How does an antibody grip a surface where acidic and basic side chains are interspersed with nonpolar ones? That is the problem posed by this largely helical site on a bacterial SnoaL-like domain-containing protein.

Target: MDAAEIVTAYWKAARARDWAGFGELLADDVVYELPQTRERVRGREAYVRFNAEYPGDWDIEPIRITGDARHAASWMRFTVDGAEQTQVGFFELDDTGRIARIADFWPTPYEPPLGREHLVERY

Starting antibody Fv: VH: QVQLVQSGAEVKKPGESVKVSCKASGYTLVFNRIHWVRQAPGQGLEWMGWISLNLGLTQYNEKFKGRVTITADKSTSTAYMELSSLRSEDTAVYYCARFVVLDDYWGQGTTVTVSS VL: DIQMTQSPSSLSASVGDRVTITCKASQNIYNALAWYQQKPGKAPKLLISSWDPLQSGVPSRFSGSGSGTDFTLTISSLQPEDFATYFCQQDYGGKYTFGQGTKVEIK

Numbering runs sequentially along each chain. Binder residues are marked VH or VL, and all others belong to the target. Every structure and outcome here is a computer prediction, not a laboratory measurement.

## Variant 1

VH L29 has no steady contact, and VL A32 rests against A16. What follows from L to S at position 29 of VH and A to D at position 32 of VL?

Result: The variant ranks better and becomes the running best. VH S29 touches M1, while VL D32 forms a salt bridge with R15 and a hydrogen bond to the A16 backbone. An acid plausibly suits this basic patch, though either substitution may contribute.

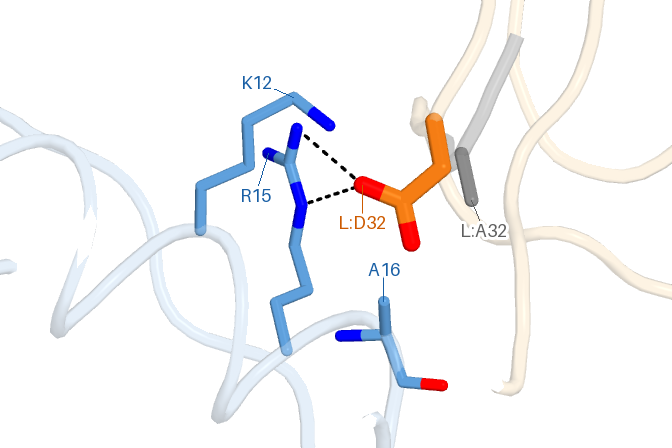
VL A to D at position 32 near K12, R15 and A16, with the old side chain gray, the new orange and the target blue. Dashes in these pictures mark polar contacts in a single prediction; only those that persist from model to model count as bonds in the text.

## Variant 2

VH S52 hydrogen-bonds to E24, and VL G93 to A16, backbone to backbone. How do S to N at position 52 of VH and G to L at position 93 of VL fare?

Result: They rank far worse. No reliable binding pose emerges, leaving no contacts to explain why.

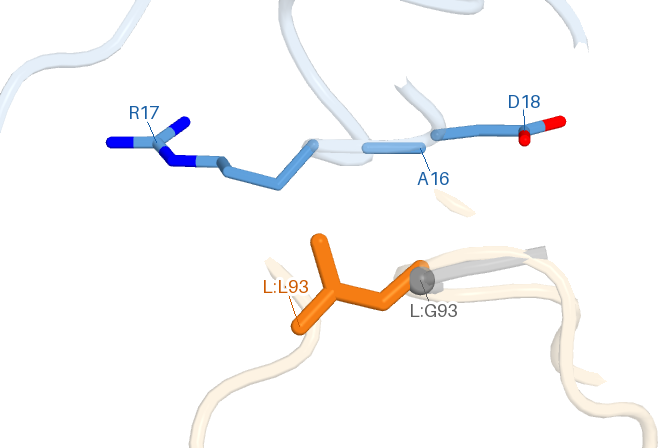
VL G to L at position 93, overlaid on the earlier pose near A16, R17 and D18.

## Variant 3

VH S29 touches M1, and VH S52 bonds to E24. What about S to T at position 29 and S to A at position 52?

Result: The modelled interaction gets much weaker, and the pose is uncertain. Alanine cannot hydrogen-bond to E24 through its side chain, a possible cost that cannot be separated from the threonine's effect.

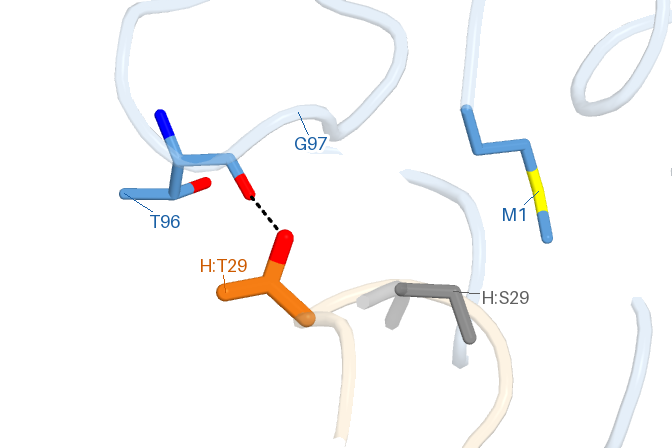
VH S to T at position 29, near M1, T96 and G97.

## Variant 4

VH S29 contacts M1, while the VL N31 backbone and VL S50 hydrogen-bond to R15. What happens with S to Y at position 29 of VH, plus N to E at position 31 and S to V at position 50 of VL?

Result: This variant ranks far worse and cannot be placed with confidence. Valine lacks serine's hydroxyl for R15, but any of the three could be responsible.

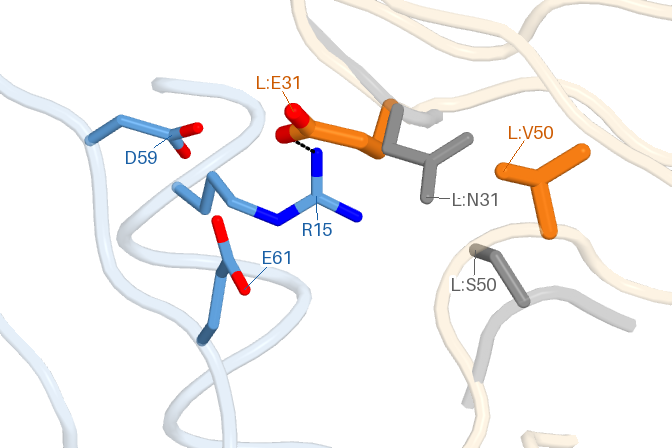
VL N to E at position 31 and S to V at position 50, near R15, D59 and E61.

## Variant 5

VH L55 lies against E24, and VL G94 grazes D18. What comes of L to H at position 55 of VH and G to R at position 94 of VL?

Result: The pair ranks worse. VH H55 still meets E24, and VL R94 forms a salt bridge with D18, but VH R33 loses its bridge to E24. Among several shifts, that loss may offset the new charge pair.

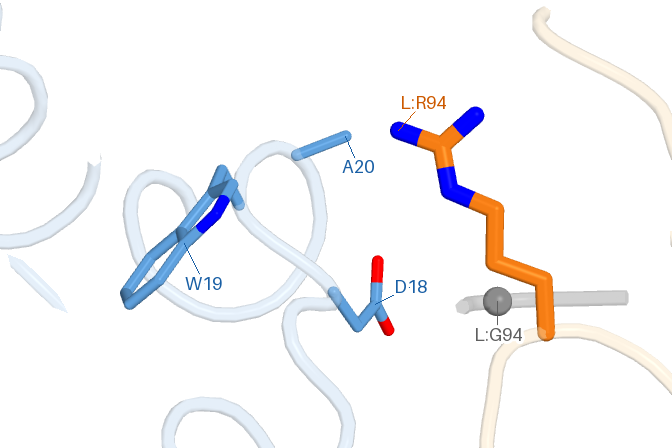
VL G to R at position 94, near D18, W19 and A20.

## Variant 6

VH F31 nestles among M1, E5, I6, A9 and L25, while VH V100 makes no lasting contact. What do F to L at position 31 and V to L at position 100 do?

Result: The ranking is about the same, so the running best stays. VH L31 keeps those neighbors, and VH L100 only brushes E5. This mostly nonpolar patch apparently needs no aromatic ring.

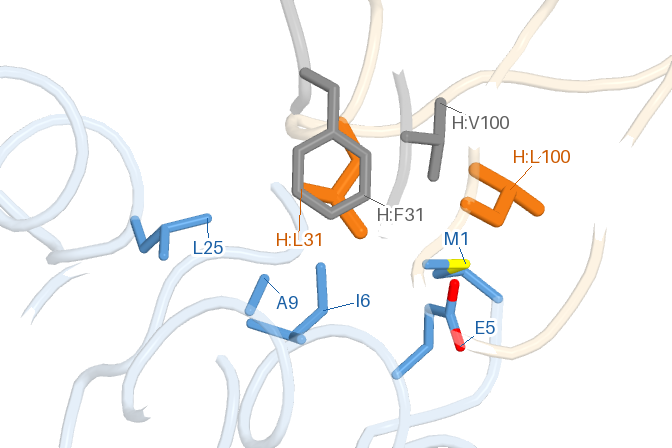
VH F to L at position 31 and V to L at position 100, near M1, E5, I6, A9 and L25.

## Variant 7

VL N31 and VL G93 make backbone hydrogen bonds to R15 and A16, respectively. How do N to G at position 31 and G to L at position 93 fare?

Result: The modelled interaction gets stronger, and both are carried forward. VL L93 keeps the A16 bond and adds packing against R17. VL G31 scarcely reaches R15, and VL D32 switches its salt bridge to K12. Glycine may let the loop adjust, which could explain why leucine fares differently than in variant 2.

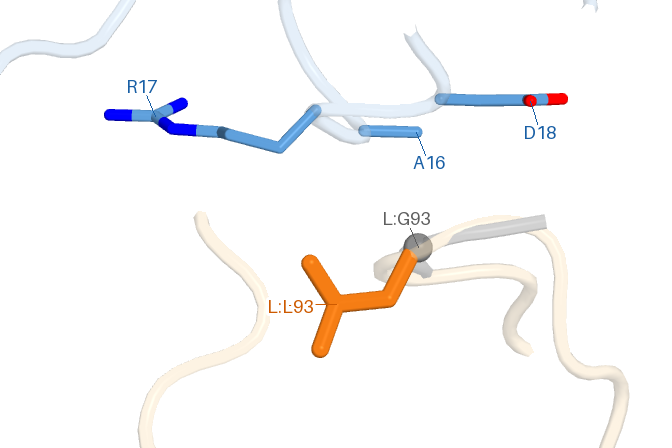
VL G to L at position 93, near A16, R17 and D18.

## Variant 8

VH V101 sits against T8, A9 and K12, and VL G31 skims R15. What follows from V to L at position 101 of VH and G to L at position 31 of VL?

Result: The ranking is far worse, with no dependable pose. Both add bulk near the same target helix, so crowding at either position is plausible.

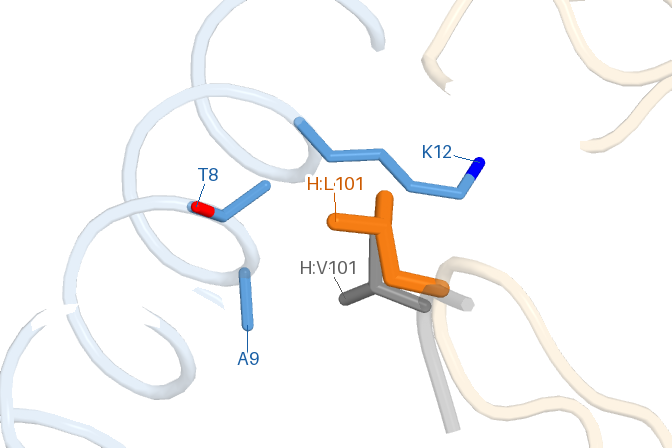
VH V to L at position 101, near T8, A9 and K12.

## Variant 9

VH F31 contacts M1, A9 and L25, and VL Y92 lies on A16 and R17. What about F to L at position 31 of VH and Y to R at position 92 of VL?

Result: Little changes in the ranking, and neither is kept. VH L31 preserves the packing. VL R92 hydrogen-bonds to the R15 backbone but brings positive charge near R17, effects that may cancel.

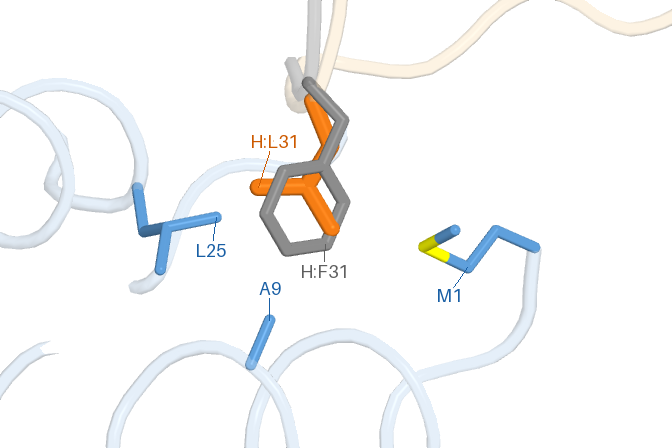
VH F to L at position 31, near M1, A9 and L25.

## Variant 10

VH S52 bonds to E24. VL Y30 hydrogen-bonds to D57 and, through its backbone, R15, and lies across R17, W58 and D59. What happens with S to K at position 52 of VH and Y to K at position 30 of VL?

Result: The modelled interaction gets much weaker. VH K52 forms a salt bridge with E24, but VH R33 loses D18, and VL K30 touches only R15. Losing the tyrosine's broad contact probably matters, though the substitutions are not tested separately.

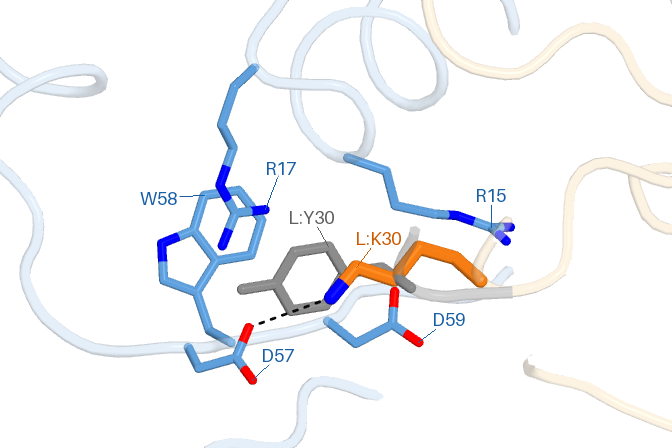
VL Y to K at position 30, near R15, R17, D57, W58 and D59.

## Variant 11

In VH, F31 contacts M1, A9 and L25, S52 bonds to E24, and N54 grazes R98. How do F to L at position 31, S to N at position 52 and N to D at position 54 fare?

Result: This trio ranks better and becomes the running best. VH L31 meets E5, I6, A9 and L25, and VH N52 retains the E24 bond. VH D54 barely reaches R98, though their opposite charges may help. Both substitutions from variant 2 are now present, so their effects seem to depend on context.

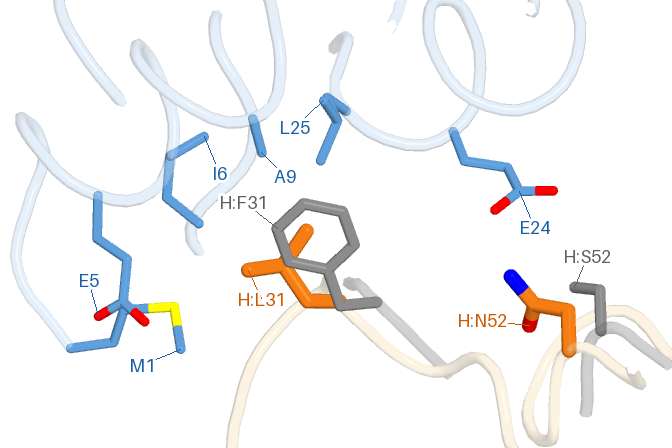
VH F to L at position 31 and S to N at position 52, near I6, A9, E24 and L25.

## Variant 12

VL D32 pairs with K12 and touches R15, while VL P53 brushes P62 and I63. What do D to S at position 32 and P to V at position 53 do?

Result: They rank far worse and yield no trustworthy pose. Removing the acid beside two basic residues is a likely cost, though replacing proline could also reshape its loop.

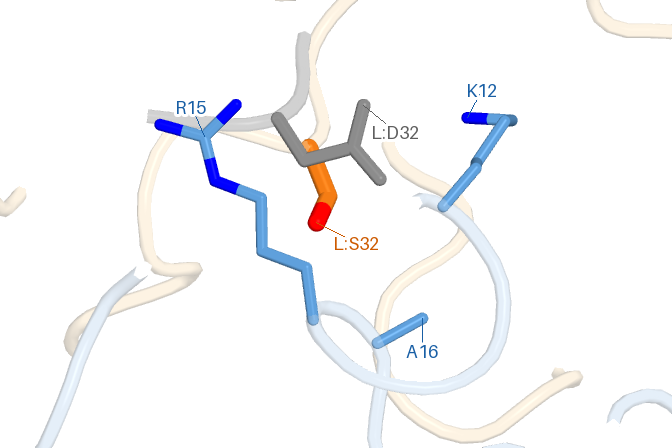
VL D to S at position 32, overlaid on the earlier pose near K12, R15 and A16.

## Variant 13

VH L55 contacts E24, and VL Y92 contacts A16 and R17. What comes of L to F at position 55 of VH and Y to R at position 92 of VL?

Result: The modelled interaction gets stronger, and both join the running best. VH F55 spans E24, R44 and R98, while VL R92 again bonds to the R15 backbone near R17. Since variant 9 gains nothing with that arginine, the ring's wider packing is the likelier source, though this is not isolated.

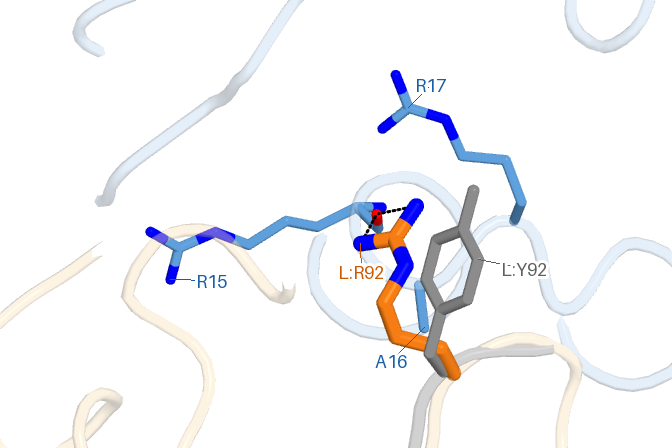
VL Y to R at position 92, near R15, A16 and R17.

## Variant 14

VL Y30 hydrogen-bonds to D57 and rests on D59, and VL G94 skims D18. What about Y to I at position 30 and G to V at position 94?

Result: The variant ranks far worse. VL I30 keeps D59 but loses the D57 bond, and VL V94 presses against D18. Contacts from VH D54 and VH F55 to R98 also disappear. Nonpolar side chains may suit these acidic neighbors poorly.

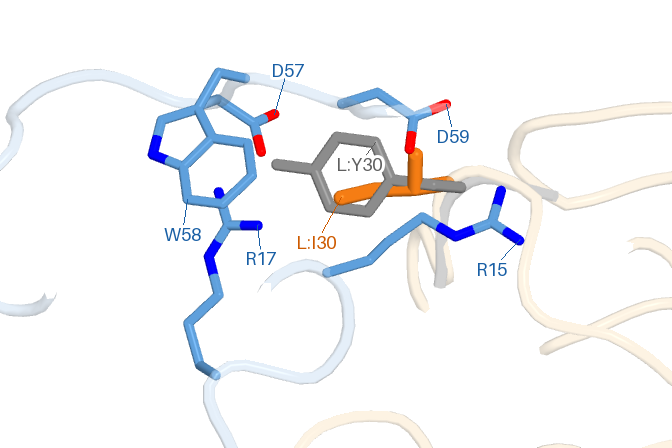
VL Y to I at position 30, near R15, R17, D57, W58 and D59.

## What the target wants

The best design is variant 13, which ranks far better than the start and has a confidently predicted interface.

Its sequence: VH: QVQLVQSGAEVKKPGESVKVSCKASGYTSVLNRIHWVRQAPGQGLEWMGWINLDFGLTQYNEKFKGRVTITADKSTSTAYMELSSLRSEDTAVYYCARFVVLDDYWGQGTTVTVSS VL: DIQMTQSPSSLSASVGDRVTITCKASQNIYGDLAWYQQKPGKAPKLLISSWDPLQSGVPSRFSGSGSGTDFTLTISSLQPEDFATYFCQQDRLGKYTFGQGTKVEIK

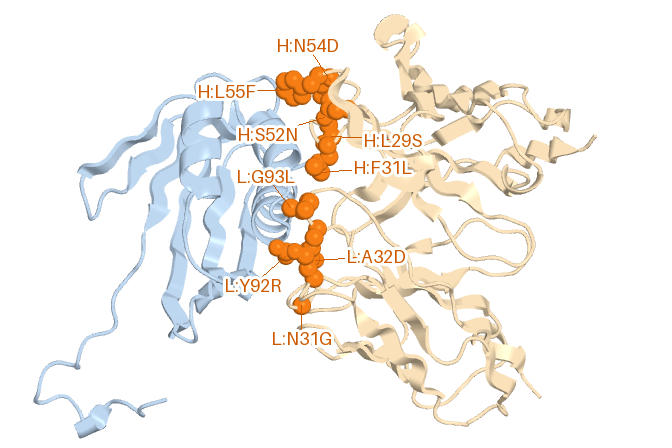
The final complex, with the target pale blue, the binder pale orange and side chains differing from the start as orange spheres.

The predictions favor matched charges: VL D32 and VL D91 for K12, VH R33 for D18 and E24, and VH D54 for R98. They favor hydrogen bonds from serine or asparagine at VH 52 to E24, from VL Y30 to D57, and from the VL L93 backbone to A16.

Packing comes from leucine or phenylalanine at VH 31 near A9 and L25, compact VH V101 against T8, A9 and K12, and broad rings at VH F55 and VL W51. The latter, never varied, covers T8, W11, K12, R15 and P62.

The predictions discourage replacing VL Y30, removing the acid at VL 32, enlarging VL G31, VL G94 or VH V101, and adding salt bridges at the expense of those made by VH R33. Each warning rests on combined substitutions, so individual effects remain uncertain.